Biochemist: The target is a DUF4905 domain-containing protein from Chlorobiaceae, possibly just one domain of it: MIHMEEKFSVCWRYHAGQGALVWQLMFTPAGDLVGQKRFSGSRQALFFCIDTLSGMVIRDDYLFFEHHHSSSAIEGGLTLLETTIGNLVYCSAGQLNSPEHQGIWAIDFRSGMVVWSRPDLVFVANLEDEFLVYHASVFAGFPERHFRLIDPFTGVDIRLPGADGLEVNALRGKAVQEEVRQQVTLPEFVMDGMTAERNALQRAGIAETTRCECIVQGALTVAALHEPARLPALWNSSLRVWKNDALVYADTLEEGVEKPGLNNFLIRSDKLYYLKGREELLCVALS

The starting design is a 64-residue minibinder: MKLSFEELYELFRKFRFVYLFFWDDGDDYVILRVYIREGGKLRRATVVFYYDEKGRLRYYTFIR

A model of the two together, with the target as the first chain:
């Protein structure tokens, strides 16, 4: 009997630096991957930009925030990537006394240019031709949100929605989900009622009690498996890929950690992207 | 993060979170930014959990 196994291979990899923690990834329509990273002992968010086709690092260790904000209440170490349009990625910043992010910075990460910024606004939704945003204020001691629509390419106010909230709610409901806009399939924790995912994992021999995140697409199953390590309260994490129930790719993600890396893989087009040890981003061809 | 992995998994079960893409914590709070599956679509949500001085959950707030 001839045993033939199809194996997937690494297209490229990016090491973010010794001791780096890669957080968020976002894809532009132009085919760039923008990521946020931090180093232990630093309060600064740094960014990288990679051409997804070649794996070429277009920009690395990019710091924009200190040069483009004016409020001491804003903490750049908690930067959030909000959305993309064209070649632009839109970021918001954390606040010292609020769980909500504040401000909008429109950035072309290929050139390293901050195209515009609105530190006064809070991002709500990408409507493609417009952004739904608000300006927060205080009236008679109470917080108020003054919604408006702005131009994504200039940051300029376009119009105000109706004051009664009906139009705002309708606009929020029309917004296309961010992962759909980016053509990304995100993994999910496997919960009760996820029958297709459970069945695929069972066919792969994964115990029902194993804590995991997975993607199931046709004949393809990708899972991050989080299993107790030898020492108490520590975990080992691994990545497995099956095609037609045959193992075609595997890697170790972390060994002996207290908190396994989450948000650590996704599929876009025919490629798997994942974080190994939080320091390294790998791209694997799924065909 | 202050939550153990097991505690985090139980929150996902309780609130039907499907994906965690950001978290932060302080002395008495935990912030989770998650996707929730509603009607076959993923929706982004922010949830803040507040704890008392004995580590017991006092309340939580969903922020859209």
């Amino acid at each position: 009997m001839i045993h033939m196994e199809e194996k997937f291979s690494v297209c490229w990899r990016y090491h973010a630096g010794q001791g780096a923690l890669v957080w968020q990834l976002m894809f532009t329509p132009a085919g760039d991957l923008v990521g946020q990273k931090r180093f232990s002992g630093s309060r600064q968010a740094l960014f990288f930009c990679i051409d997804t086709l070649s794996g070429m690092v277009i920009r690395d260790d990019y710091l924009f925030f200190e040069h483009h904000h004016s409020s001491s209440a804003i903490e750049g170490g908690l930067t959030l990537l909000e959305t993309t349009i064209g070649n632009l990625v839109y970021c918001s910043a954390g606040q010292l006394n609020s769980p909500e992010h504040q401000g909008i910075w429109a950035i072309d990460f290929r050139s390293g240019m901050v195209v515009w910024s609105r530190p006064d606004l809070v991002f709500v939704a990408n409507l493609e031709d417009e952004f739904l945003v608000y300006h927060a204020s205080v009236f008679a001691g109470f917080p108020e949100r003054h919604f408006r629509l702005i131009d994504p390419f200039t940051g300029v106010d376009i119009r105000l929605p109706g004051a009664d909230g009906l139009e705002v709610n309708a606009l929020r409901g029309k917004a296309v989900q961010e992962e759909v806009r980016q053509q990304v399939t995100l993994p999910e924790f496997v919960m009760d009622g996820m029958t297709a995912e459970r069945n695929a994992l069972q066919r792969a021999g994964i115990a029902e009690t194993t804590r995991c995140e997975c993607i199931v697409q046709g004949a393809l199953t990708v899972a991050a498996l989080h299993e107790p390590a030898r020492l108490p309260a520590l975990w080992n994490s691994s990545l497995r890929v099956w095609k037609n129930d045959a193992l075609v790719y595997a890697d170790t993600l972390e060994e002996g950690v207290e908190k396994p890396g989450l948000n650590n893989f996704l599929i876009r087009s025919d490629k798997l992207y994942y974080l190994k040890g939080r320091e390294e981003l790998l791209c694997v061809a799924l065909s | 993060m202050k939550l153990s992995f097991e505690e985090l998994y139980e929150l996902f079960r309780k609130f039907r979170f499907v994906y965690l893409f950001f978290w932060d914590d302080g002395d008495d709070y935990v912030i989770l930014r998650v996707y929730i599956r509603e009607g076959g679509k993923l929706r982004r949500a922010t949830v803040v959990f507040y704890y008392d001085e004995k580590g017991r959950l006092r309340y939580y707030t969903f922020i859209r």

Where do they meet?

Structural biologist: The binder's helix lies against target Phe189, Arg211, Trp235 and Leu262. Its first strand pairs with the backbone of target Phe189, and its sheet reaches target Leu80 and Pro99. All structures and binding effects here are computed, not measured.

Biochemist: How does the binder mutation Leu42→Phe, in the third strand, affect binding?

Structural biologist: Predicted binding is essentially unaltered. The pose shifts, and the ring rests on target Gln177 where leucine touched Glu179, apparently an even trade. The start remains the working design.

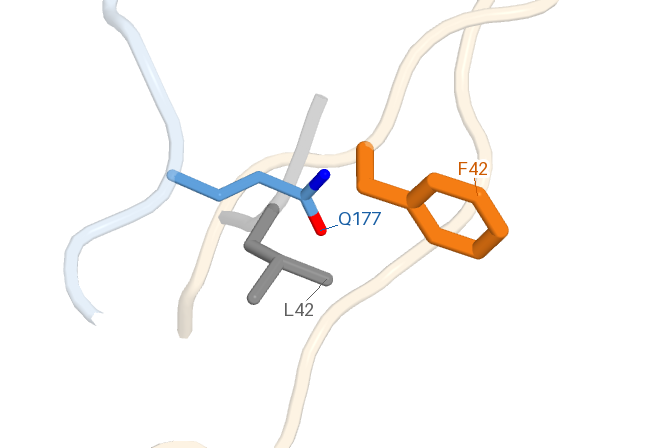
Leu42→Phe near target Gln177, with the old side chain gray, the new one orange and target residues blue. Only one of the repeated predictions is pictured each time, with dashes for its possible hydrogen bonds; some don't hold up in repeat predictions, and the text doesn't count them.

Biochemist: Does Tyr35→Leu, in the second strand, make a better binder?

Structural biologist: No, it's predicted to be about the same. Tyrosine packs on target Leu186, leucine on Glu179. Binder Arg44 gains a salt bridge to target Glu179 but loses its hydrogen bond to Glu82's backbone, so the changes may cancel. Tyrosine stays.

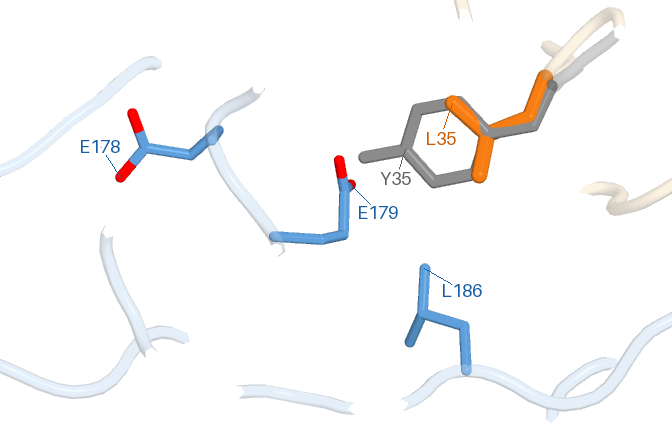
Tyr35→Leu with target Glu178, Glu179 and Leu186.

Biochemist: Is Leu3→Val, in the opening loop, enhancing, neutral or detrimental?

Structural biologist: Neutral, by prediction. Leucine grazes target Lys259, while valine hydrogen-bonds to it through the backbone, which needs no particular side chain. Leucine stays.

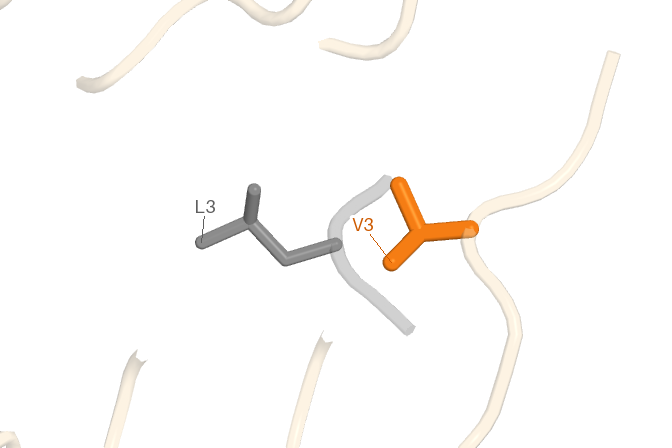
Leu3→Val, with no target residue close enough to draw.

Biochemist: Is Glu6→Asn, in the helix, a neutral change?

Structural biologist: No, it's predicted to be beneficial, and becomes the working design. A salt bridge with target Arg211 turns into a hydrogen bond, and packing on Trp235 remains. The pose shifts, bringing binder Phe12 onto target Leu262, but the neutral Leu42→Phe does that too. The contacts leave the gain largely unexplained.

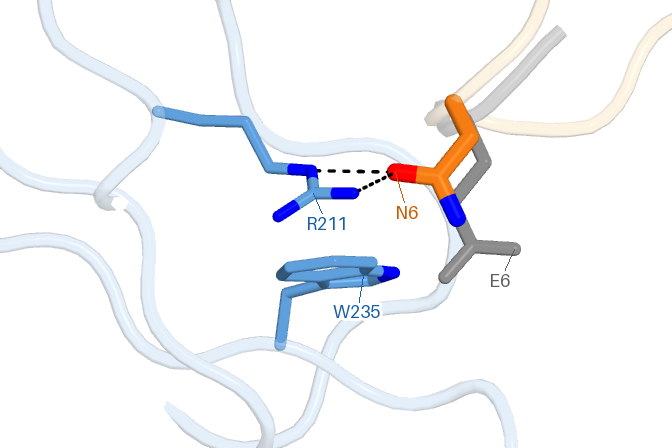
Glu6→Asn with target Arg211 and Trp235.

Biochemist: Is Arg33→Thr, in the second strand, worth pursuing?

Structural biologist: No, it's expected to bind worse. Arginine packs on target Leu80 and forms a salt bridge with Glu82. Threonine, probably too short, makes no lasting contact, and the pose moves. Arginine stays.

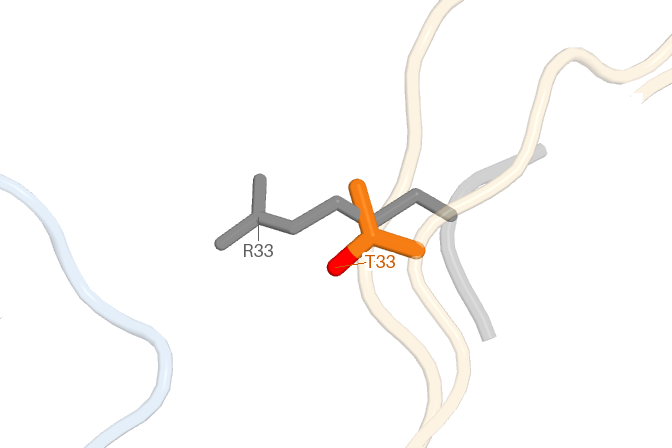
Arg33→Thr, with the old binder laid onto the new pose and no target residue near enough to show.

Biochemist: Does Tyr9→Met, in the helix, help, hurt or do neither?

Structural biologist: It hurts predicted binding. Methionine keeps the packing on target Phe189 and Arg211 and adds Leu262, but loses tyrosine's hydrogen bond to the Cys212 backbone. A flexible chain may fill this spot less well than a ring. Tyrosine stays.

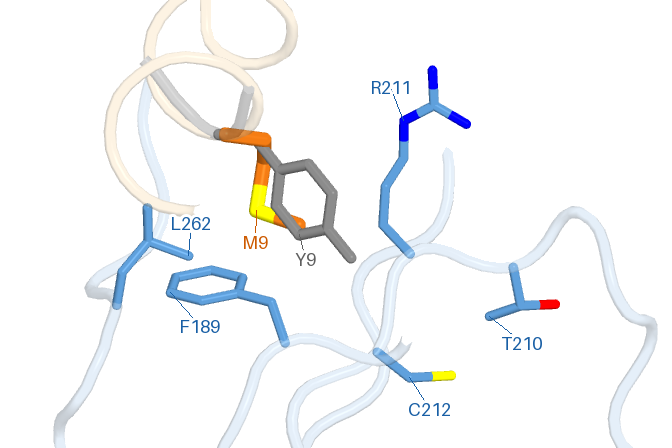
Tyr9→Met with target Phe189, Arg211, Cys212 and Leu262.

Biochemist: What is the effect of Phe5→Glu + Ile63→Phe, in the helix and fourth strand?

Structural biologist: Predicted binding suffers, so neither is kept. Glutamate gains a salt bridge to target Arg211 but gives up phenylalanine's packing on His226, Lys259 and Leu262. Position 63 still touches target Pro99 and Glu100, but loses a backbone hydrogen bond to Arg145 in the shifted pose. Putting charge in a largely hydrophobic patch is a plausible cost, though the trial can't separate the mutations.

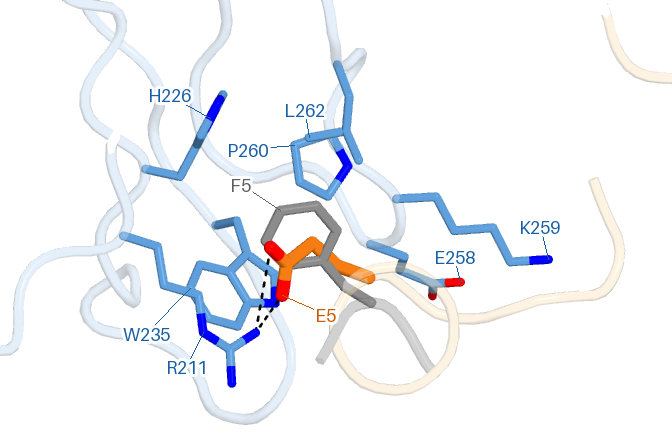
Phe5→Glu with target Arg211, His226, Trp235, Pro260 and Leu262.

Biochemist: Does Tyr35→Phe improve the binder?

Structural biologist: No, the prediction is a worse one. In the working design, tyrosine packs on target Gln177 and hydrogen-bonds to Glu178's backbone. Phenylalanine lacks the hydroxyl and settles on target Leu186 as the pose shifts. That bond may matter here; it is absent from the starting design, where leucine is tolerated. Tyrosine stays.

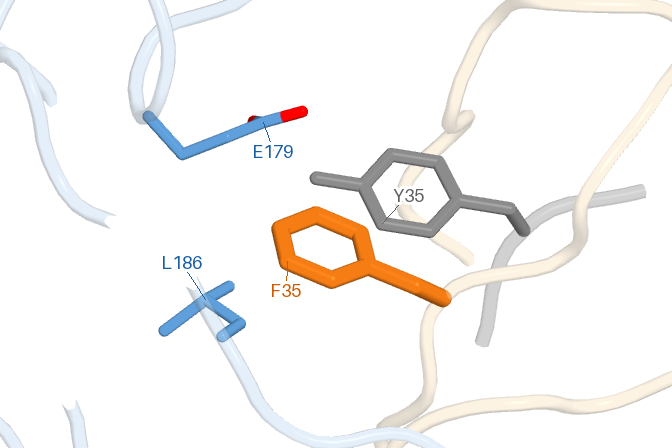
Tyr35→Phe with target Glu179 and Leu186.

Biochemist: How would you classify Val18→Arg, in the first strand?

Structural biologist: Detrimental in the model. Valine packs on target Glu178, whereas arginine forms a salt bridge with Glu188. Meanwhile binder Arg16 loses its bridge to target Glu179, and binder Tyr35 its bond to Glu178. The new charge pair seems not to repay the disruption, so valine stays.

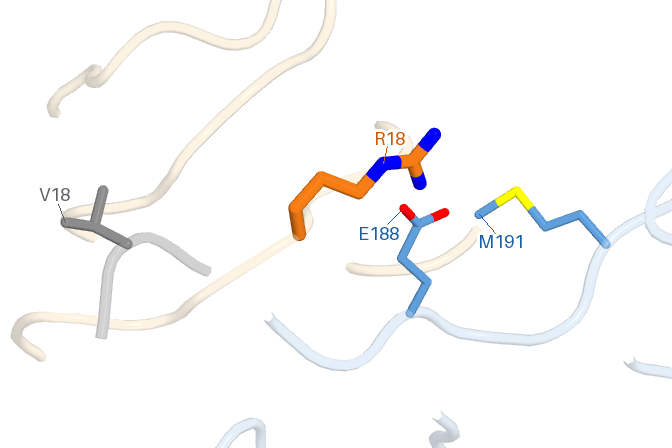
Val18→Arg with target Glu188 and Met191.

Biochemist: Is Val18→Lys + Arg64→Asp, the latter at the C-terminus, neutral for binding?

Structural biologist: No, it's predicted to be strongly detrimental, and both are dropped. The pose shifts, and lysine only brushes target Pro187 and Glu188. Aspartate loses arginine's salt bridge to target Glu82 and hydrogen bond to Phe123's backbone. Reversing a charge near that glutamate could be costly, but either mutation may contribute.

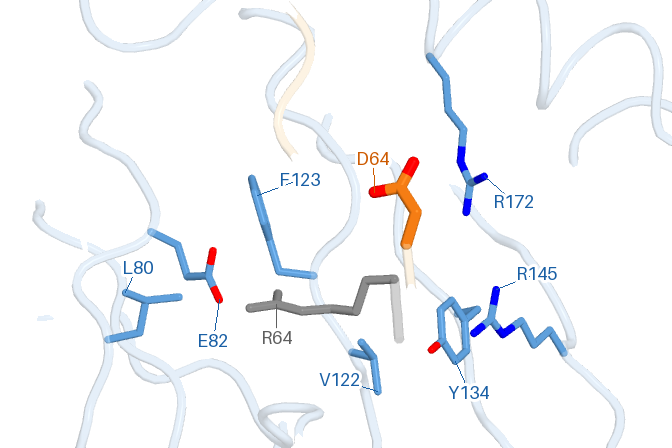
Arg64→Asp with target Glu82, Phe123, Arg145 and Arg172.

Biochemist: Is Tyr19→Asn, in the first strand, worth taking further?

Structural biologist: Yes, it's predicted to bind better and joins the working design. Asparagine gives up tyrosine's packing on target Leu25, Gln182 and Val184, but keeps contact with Met26 and hydrogen bonds to Gln182 and Asn263. It adds one to target Leu25's backbone. A compact amide may suit these polar groups better than a bulky ring.

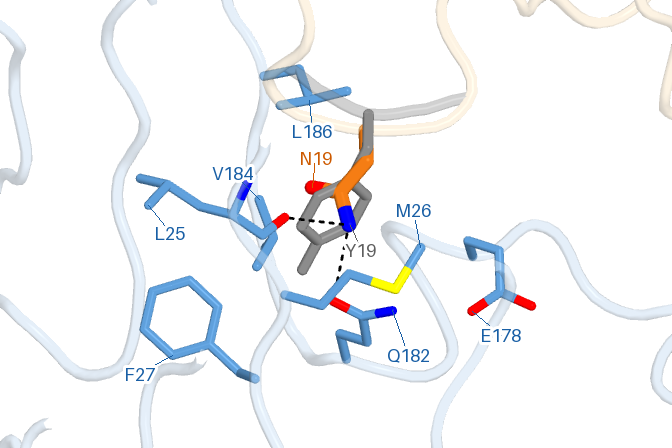
Tyr19→Asn with target Leu25, Met26, Gln182 and Val184.

Biochemist: How do you rate Leu42→Phe on this working design?

Structural biologist: It hurts predicted binding, so leucine stays. Either side chain only skims target Arg172, Gly173 and Gln177, while binder Leu20 loses contact with target Phe265. The local contacts don't explain the decline, but a mutation's effect can evidently depend on its background.

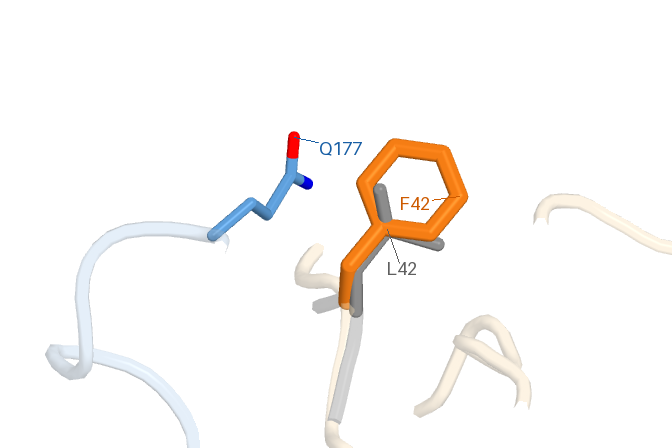
Leu42→Phe beside target Gln177.

Biochemist: What does Arg44→Thr, in the third strand, do to binding?

Structural biologist: Predicted binding suffers badly. Arginine forms salt bridges with target Glu82 and Glu178, hydrogen-bonds to Glu82's backbone and packs on Phe123. Threonine holds none of these, suggesting that this acidic patch needs both reach and positive charge. Arginine stays.

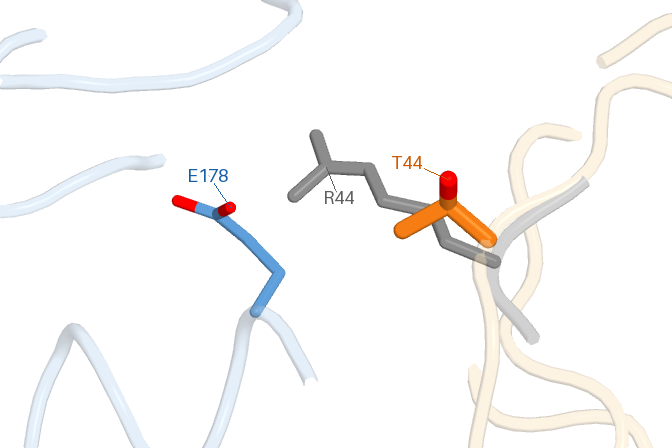
Arg44→Thr with target Glu178.

Biochemist: Does Tyr9→Trp + Trp23→Glu, the latter in the first strand, make a better binder?

Structural biologist: Yes, it's predicted to, and both enter the working design. Trp9 keeps target Phe189 and Arg211 and adds Met191, giving up Leu262 and the bond to Cys212. The binder's Trp23 hardly touches the target's own Trp23, whereas Glu23 forms a salt bridge with target Lys259. The pose shifts, and binder Val18 regains its backbone pairing with target Phe189. The broader ring and the charge pair may both help, but neither is tested alone.

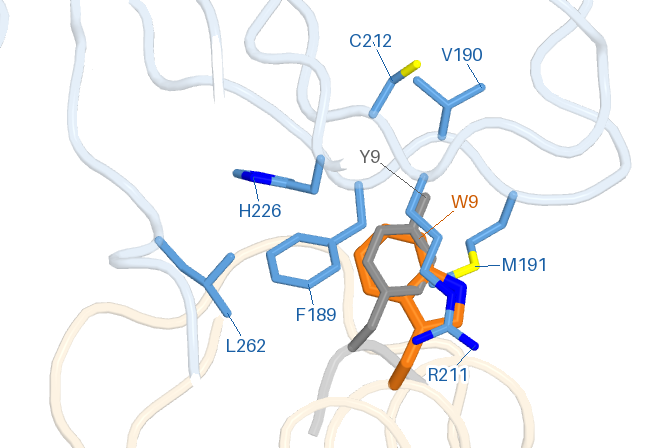
Tyr9→Trp with target Phe189, Met191, Arg211 and Leu262.

Biochemist: How would you classify Lys2→His, in the opening loop?

Structural biologist: Strongly detrimental, by prediction. Lysine has no steady contact, and histidine merely grazes target Lys259. The pose shifts, taking binder Phe5 off target Arg211 and binder Trp9 off Met191, though the contacts don't show why. Lysine stays.

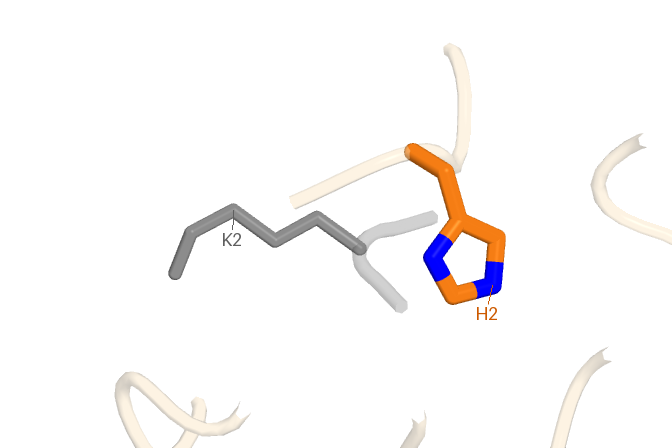
Lys2→His, with no target residue within drawing distance.

Biochemist: Which design comes out best overall?

Structural biologist: The one carrying Glu6→Asn + Tyr9→Trp + Tyr19→Asn + Trp23→Glu. Its predicted binding is far better than the start's, and its modelled interface is confident.

Its sequence is: MKLSFNELWELFRKFRFVNLFFEDDGDDYVILRVYIREGGKLRRATVVFYYDEKGRLRYYTFIR

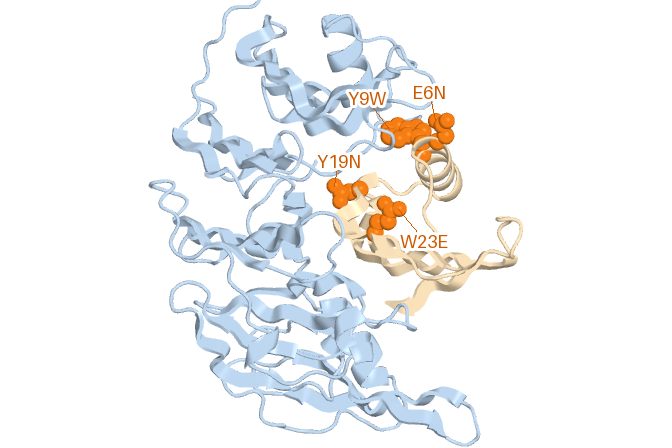
The final complex, with the target pale blue, the binder pale orange and side chains that differ from the start as orange spheres.

Biochemist: So what does this target want from a binder?

Structural biologist: The predictions favor aromatics on the helix: Phe5 against target His226, Trp235 and Leu262, and Trp9 against target Phe189 and Met191. They favor small amides at binder positions 6 and 19, which in the final model hydrogen-bond to target Arg211, and to Pro187 and Asn263, respectively. Glu23, supported only alongside Trp9, pairs with target Lys259.

On the sheet, they favor Val18 where the backbone pairs with target Phe189, Tyr35 bonding to target Glu179, and Arg33 reaching target Leu80 and His101. Arg44 is also worth keeping, although its acidic contacts belong to the earlier poses.

They argue against shortening those arginines, long positive side chains at 18, methionine at 9, phenylalanine at 35 or 42, and histidine at 2. Acids at 5 and 64 are suspect, though each is tried only in a pair. A new salt bridge alone is no guarantee of better predicted binding.